Scientist: The target is a bacterial glyoxalase/fosfomycin resistance/dioxygenase domain-containing protein: MFIVSLPIEDRSRSHAFYRSLGLRPVGPLAEDGLPEPLQFDLSEGARLMLVPKGGFGWVTGNRPVAPHGTSECLLGLSAPSEDALDDLVHRAQQAGAELVMKPAHRPWGYTAVVADPDDHAWMITVVPQNGAGSSSAS

The starting design is a 90-residue minibinder: GEEERERVREFIERNFPRIARAVLDAFLARVERGEIDLNDKDDSVFSALYRTVLEVVADYIDYLDEMELQNLYMGAKRRVIERLEERARQ

Folding the sequences together gives this model.
Amino acid sequence: MFIVSLPIEDRSRSHAFYRSLGLRPVGPLAEDGLPEPLQFDLSEGARLMLVPKGGFGWVTGNRPVAPHGTSECLLGLSAPSEDALDDLVHRAQQAGAELVMKPAHRPWGYTAVVADPDDHAWMITVVPQNGAGSSSAS
Amino acid sequence: GEEERERVREFIERNFPRIARAVLDAFLARVERGEIDLNDKDDSVFSALYRTVLEVVADYIDYLDEMELQNLYMGAKRRVIERLEERARQ
Repeated sequence: MFIVSLPIEDRSRSHAFYRSLGLRPVGPLAEDGLPEPLQFDLSEGARLMLVPKGGFGWVTGNRPVAPHGTSECLLGLSAPSEDALDDLVHRAQQAGAELVMKPAHRPWGYTAVVADPDDHAWMITVVPQNGAGSSSAS
Repeated sequence: GEEERERVREFIERNFPRIARAVLDAFLARVERGEIDLNDKDDSVFSALYRTVLEVVADYIDYLDEMELQNLYMGAKRRVIERLEERARQ
């Protein structure tokens, strides 16, 4: 199992955001009806875990959380077509994402970059029609 | 076997908040007894919380996989952090 853990400010906000991208929440439910820890399937064998910022240092040896407007990593999602990518970007923006790089044809394909409500950056790329990607973007 | 593992999974899911609170209570009792130093920079707090999870779920340990243990640890950790933040505001 591959797991990406990201620090977040608000469980409900992050839940609504990643649900709007079509990601499937998984795991046992807390009293508020949301998974605990908050987590989503990314693909077979890959999971996104969203950890309240106040507790993130407990798993990193008290390393500070990166400031807003900075990126330590760039995470990837795939879309099956340019229209699906444009729609996914639109849904992300409606759910509170910042558009970092608008959808455009680039040397590595049709891509966009969005930042989620906690400034975690996601590159969305079109995967060719016969090669459905490992990322989930339904 | 697989039937018993599924029953344990269902039990954990049904009682997850209750089990996470039991871990919280056990952990805080160890802090109050001075067995855990919350200001320790050597990651001993993380090990102490994980050991507390193992102790609380000892009867089920053979039926839990790594992901289920991680879920319990993270659920307990969130509750610990919230309790410590609440105490700091008082």

Where do they meet?

Colleague: The site includes target loops bearing Pro28, Ala30, Glu31, Glu36 and Pro37, strands bearing Gln39, Met49 and Val51, and a helical stretch with Gly54, Gly55, Trp58 and Val59. The binder's first helix faces the loops, its second meets Trp58, and its third spans the site. All structures and binding effects here are computed, not measured.

Scientist: Take the starting design as the incumbent, the best so far. What does D43E do? The binder's Asp43 sits in a loop, without steady target contact.

Colleague: That mutant is predicted to bind more weakly, so Asp43 stays. Glutamate keeps the charge and adds length, but the mutant cannot be placed reliably on the target, so contacts offer no explanation.

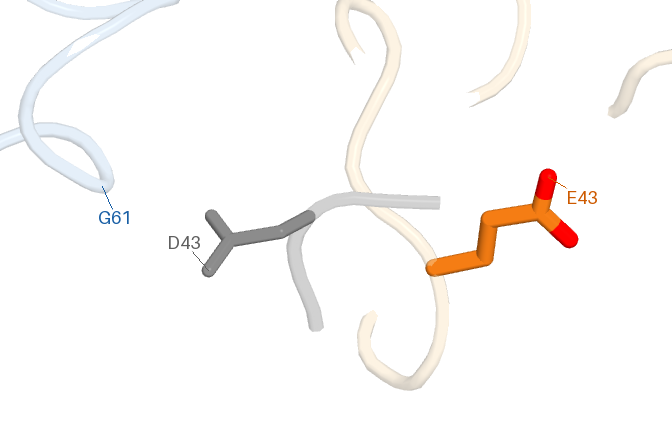
D43E laid onto the incumbent's pose near target Gly61, with the old side chain gray, the new one orange and target residues blue. Dashes in these pictures mark polar contacts in a single prediction; the discussion ignores those that don't recur across predictions.

Scientist: And K77M, in the binder's third helix? Lys77 lies against target Trp58 and hydrogen-bonds to the backbone of Gly55.

Colleague: This is expected to be a stronger binder, and it becomes the incumbent. Met77 touches both residues without the hydrogen bond, while binder Arg78 gains contact with target Arg11, and binder Ile81 with target Pro52. An uncharged side chain probably suits this largely nonpolar patch better.

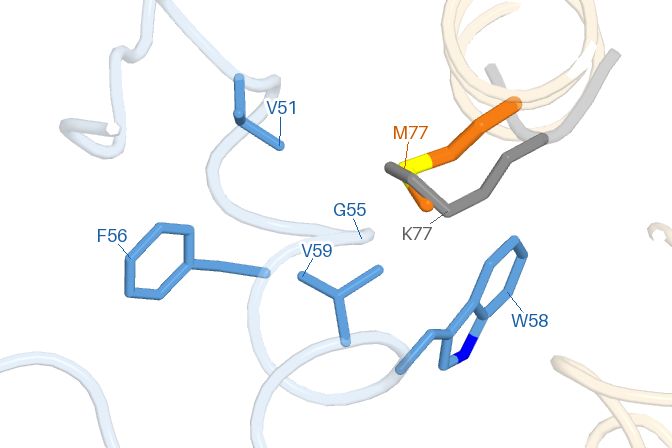
K77M beside target Val51, Gly55, Trp58 and Val59.

Scientist: In the binder's first helix, Phe16 rests against target Pro28 and Glu36. How does F16H fare?

Colleague: It is predicted to bind more tightly and is carried forward. His16 keeps both contacts and hydrogen-bonds to the backbone and side chain of Glu36. The likely advantage is a ring whose nitrogens can engage a polar loop.

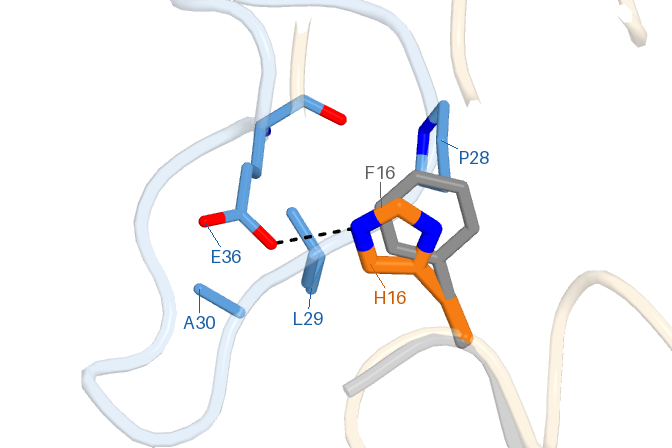
F16H with target Pro28, Leu29, Ala30 and Glu36.

Scientist: What about I81S? Ile81, in the binder's third helix, covers target Pro52, Gly54, Gly55 and Trp58.

Colleague: Predicted binding is about the same, and Ile81 stays. Serine reaches only Trp58, which suggests that isoleucine's wider coverage adds little.

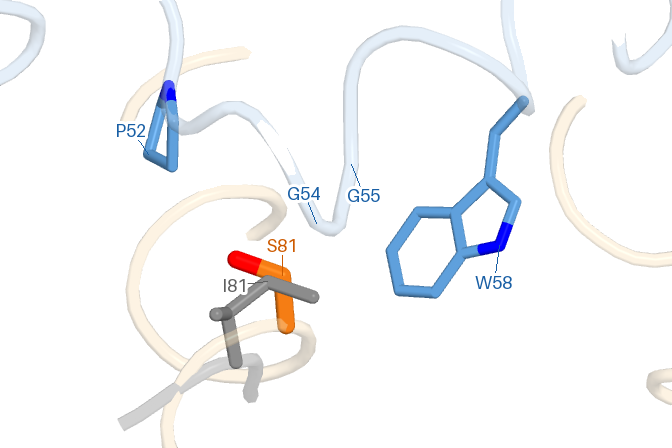
I81S with target Pro52, Gly54, Gly55 and Trp58.

Scientist: The binder's Met77 touches target Gly55 and Trp58. What happens with M77T?

Colleague: The mutant is expected to bind about as tightly, leaving the incumbent in place. Threonine keeps only the Trp58 contact. Binder Met74 gains target Val59, and binder His16 loses some packing against target Glu36. Methionine's length seems dispensable.

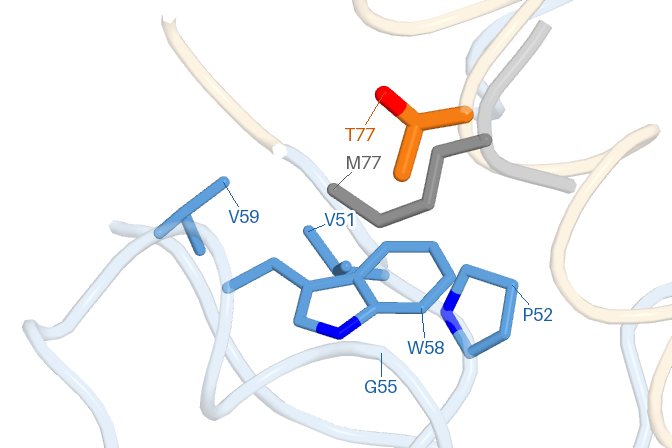
M77T near target Gly55, Trp58 and Val59.

Scientist: And M77Q, replacing that same methionine against Gly55 and Trp58?

Colleague: Again no real change is predicted, so Met77 remains. Glutamine touches both and restores the hydrogen bond to the Gly55 backbone. Binder Glu13 also meets target Pro28, and binder Tyr73 meets target Val59. Since methionine, threonine and glutamine fare alike, their advantage over lysine probably comes from lacking its charge.

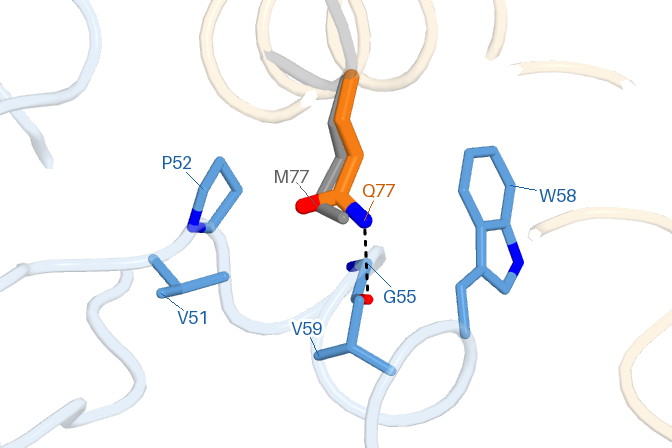
M77Q alongside target Gly55, Trp58 and Val59.

Scientist: Arg78, in the binder's third helix, forms a salt bridge with target Glu36 and touches Pro52 and the similarly charged Arg11. What does R78S do?

Colleague: It is expected to be neither a stronger nor a weaker binder, and Arg78 stays. Serine keeps only Pro52, and the backbone hydrogen bond from binder Lys41 to target Asn62 disappears. Relief from Arg11's repulsion may offset the lost salt bridge.

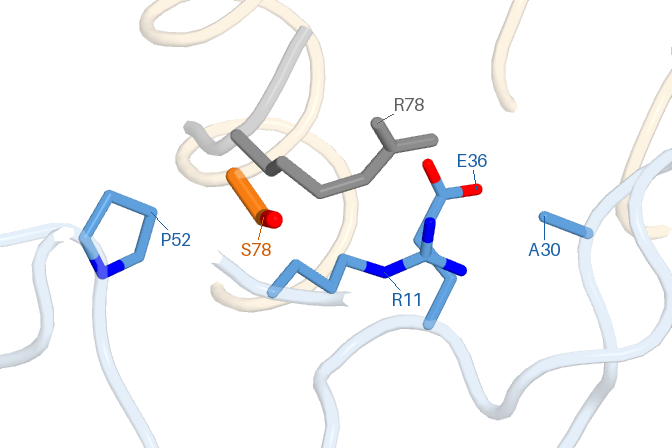
R78S with target Arg11, Ala30, Glu36 and Pro52.

Scientist: How about L38A? The binder's Leu38 is a loop residue with no consistent target partner.

Colleague: Modelled binding hardly moves, so the incumbent stands. Alanine just grazes target Trp58, and there was apparently little to lose here.

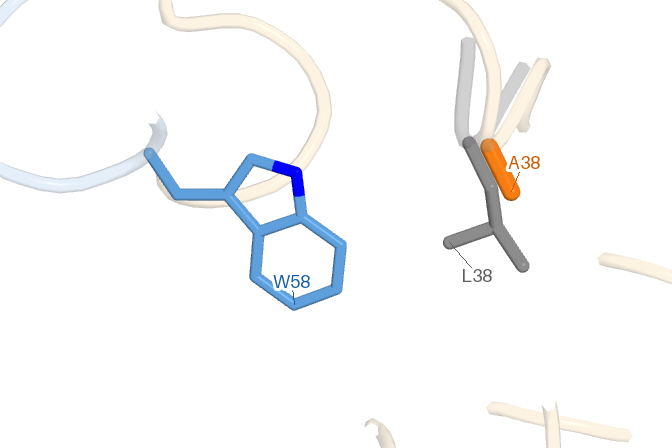
L38A near target Trp58.

Scientist: The binder's Arg79, in the third helix, makes salt bridges with target Glu31 and Glu36 and lies along the latter. What comes of R79N?

Colleague: That mutant is predicted to bind far more weakly and is set aside. Asparagine hydrogen-bonds to Glu36, but the salt bridges are gone, and binder Pro17 loses target Ala30. A short, neutral amide probably cannot replace a long, positive side chain between these acids.

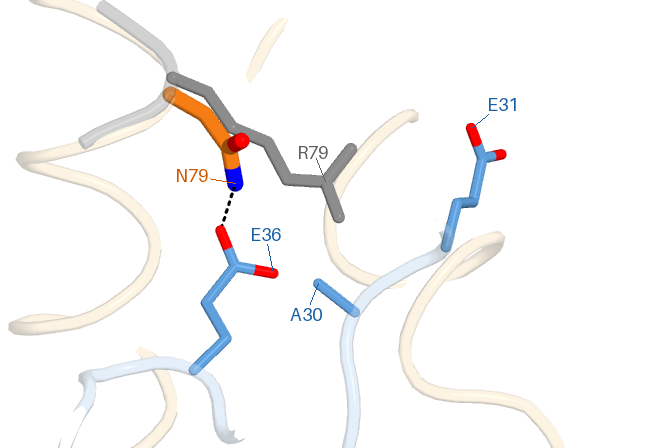
R79N facing target Ala30, Glu31 and Glu36.

Scientist: Next to it, binder Val80 touches target Trp58. What about V80I?

Colleague: A stronger binder is expected, and this mutant becomes the incumbent. Ile80 also touches Trp58, and binder Leu49 regains contact with that ring. The extra carbon plausibly makes the nonpolar fit around it snugger.

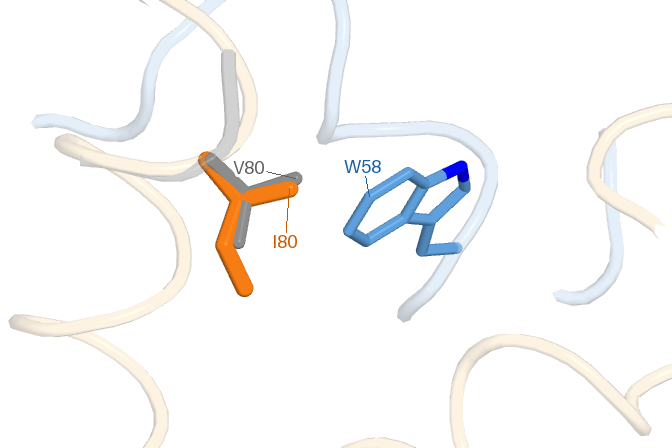
V80I against target Trp58.

Scientist: Met74, in the binder's third helix, sits on target Pro37, Met49 and Val51. How does M74F compare?

Colleague: It is predicted to bind about as tightly, so Met74 is kept. Phenylalanine holds those contacts and adds target Val59, while contact with target Pro52 passes from binder Arg78 to Met77. The patch seems to accept either large nonpolar side chain.

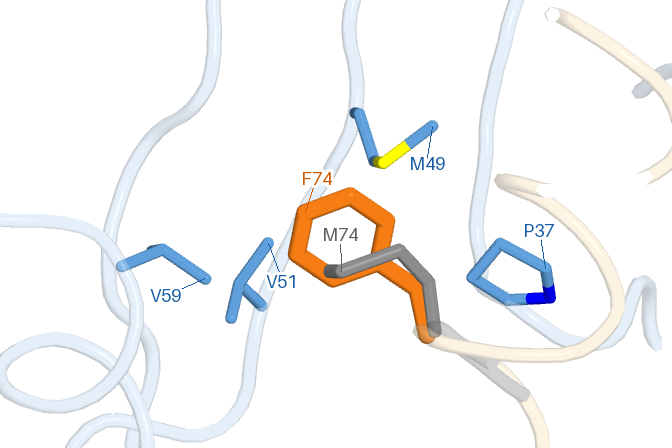
M74F among target Pro37, Met49, Val51 and Val59.

Scientist: A turn earlier, binder Asn71 touches target Pro28 and Pro37 and hydrogen-bonds to Gln39. What does N71S do?

Colleague: This is expected to be a much weaker binder, and Asn71 stays. Serine only brushes those residues and Glu36, with no hydrogen bond. Binder Leu49 also loses target Trp58, and binder Met67 loses target Ile3. Serine is probably too short to fill the space and bond to Gln39.

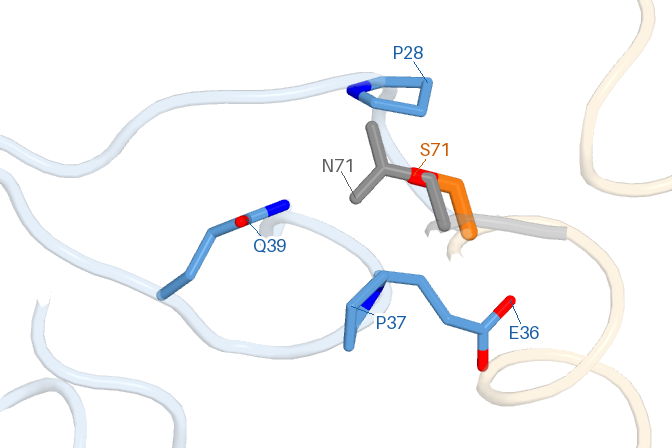
N71S with target Pro28, Glu36, Pro37 and Gln39.

Scientist: And H16M? The binder's His16 touches target Pro28 and Glu36, hydrogen-bonding to the latter.

Colleague: The mutant is predicted to bind far more weakly, so histidine is retained. Methionine keeps only Pro28, and binder Arg79 loses its packing against Glu36. Neither methionine nor phenylalanine can donate a side-chain hydrogen bond, which likely explains why both trail histidine.

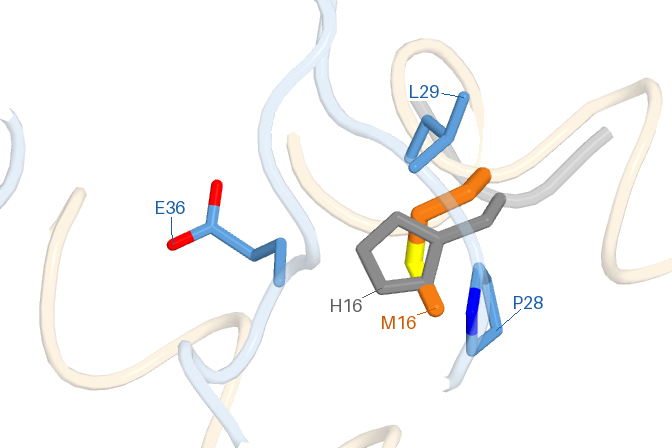
H16M beside target Pro28, Leu29 and Glu36.

Scientist: The binder's Tyr73, in the third helix, has no lasting target contact. What about Y73F?

Colleague: Binding is expected to be essentially unchanged, and Tyr73 remains. Phenylalanine meets target Val59, while binder Leu38 gains contact with target Trp58 and binder Leu49 loses it. The hydroxyl seems to matter little.

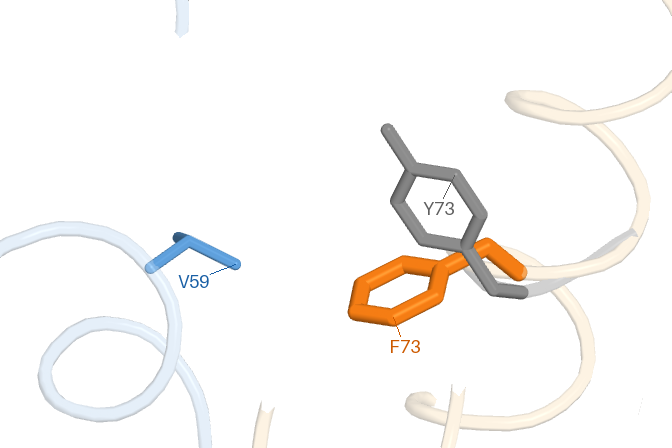
Y73F near target Val59.

Scientist: What of R78W? Binder Arg78 still pairs with target Glu36 and touches Arg11 and Pro52.

Colleague: A far weaker binder is expected, so the replacement is dropped. Tryptophan contacts target Val51, Pro52, Gly55 and Val59, and the binder shifts position. Its Met77 reaches target Val59 and its Glu85 hydrogen-bonds to target Trp58. But its Val45 leaves Trp58, its His16 loses the bond to the Glu36 backbone, and its Lys41 loses the bond to target Asn62. Since serine is tolerated here, disruptive bulk is a likelier cause than the missing salt bridge.

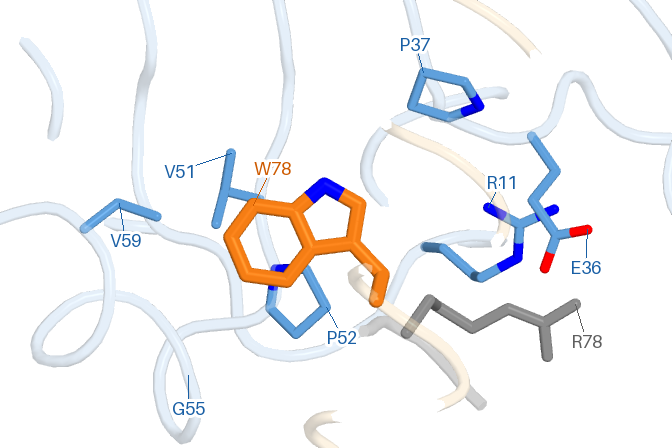
R78W with target Arg11, Glu36, Val51, Pro52, Gly55 and Val59.

Scientist: Gly75, in the binder's third helix, only skims target Glu36 and Pro37. How does G75N fare?

Colleague: It is predicted to bind much more weakly, and glycine stays. Asparagine makes only slight contact with Glu36. Binder Met77 gains target Pro52, but binder His16 loses its hydrogen bond to the Glu36 side chain, and both His16 and binder Arg79 lose packing there. The added side chain may disturb how these neighbours fit around Glu36.

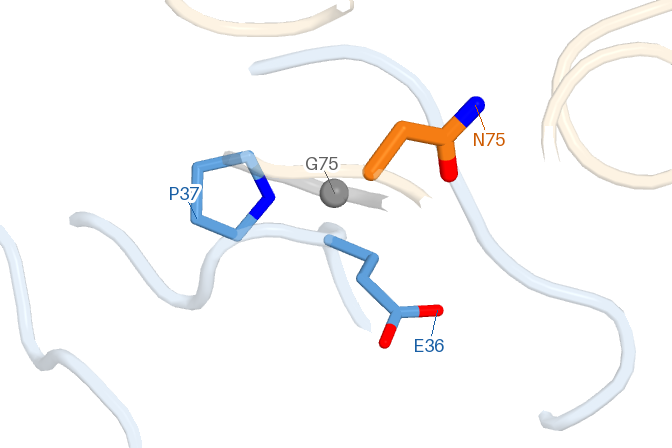
G75N beside target Glu36 and Pro37.

Scientist: Which design comes out best overall?

Colleague: F16H+K77M+V80I, which has a confidently modelled interface and is predicted to bind far more tightly than the start: GEEERERVREFIERNHPRIARAVLDAFLARVERGEIDLNDKDDSVFSALYRTVLEVVADYIDYLDEMELQNLYMGAMRRIIERLEERARQ

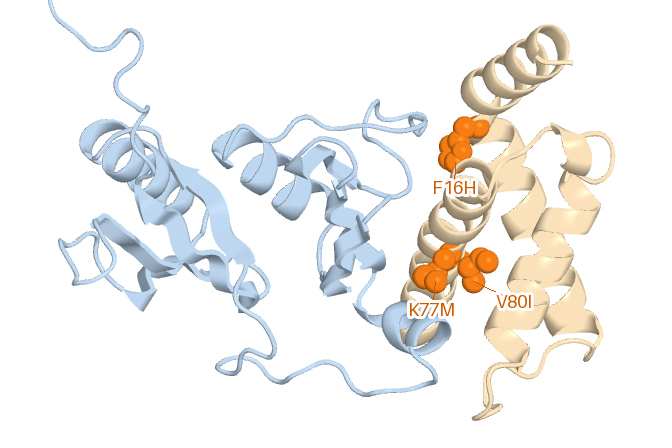
The whole final complex, with the target pale blue, the binder pale orange and the side chains of F16H+K77M+V80I as orange spheres.

Scientist: So what does this target want from a binder?

Colleague: The predictions favor precise polar partners on one side of the site. On the binder, that means histidine at 16 to hydrogen-bond with target Glu36, arginine at 79 to bridge target Glu31 and Glu36, and asparagine at 71 to reach target Gln39.

Around target Trp58, they favor an uncharged residue at binder position 77 and isoleucine over valine at 80. Position 74 takes methionine or phenylalanine, and 78 and 81 each tolerate serine, so more contact does not always mean tighter predicted binding.

They argue against lengthening Asp43 to glutamate, and more strongly against putting methionine at 16, shortening Asn71, trading Arg79 for a short neutral residue, or adding bulk with asparagine at 75 or tryptophan at 78.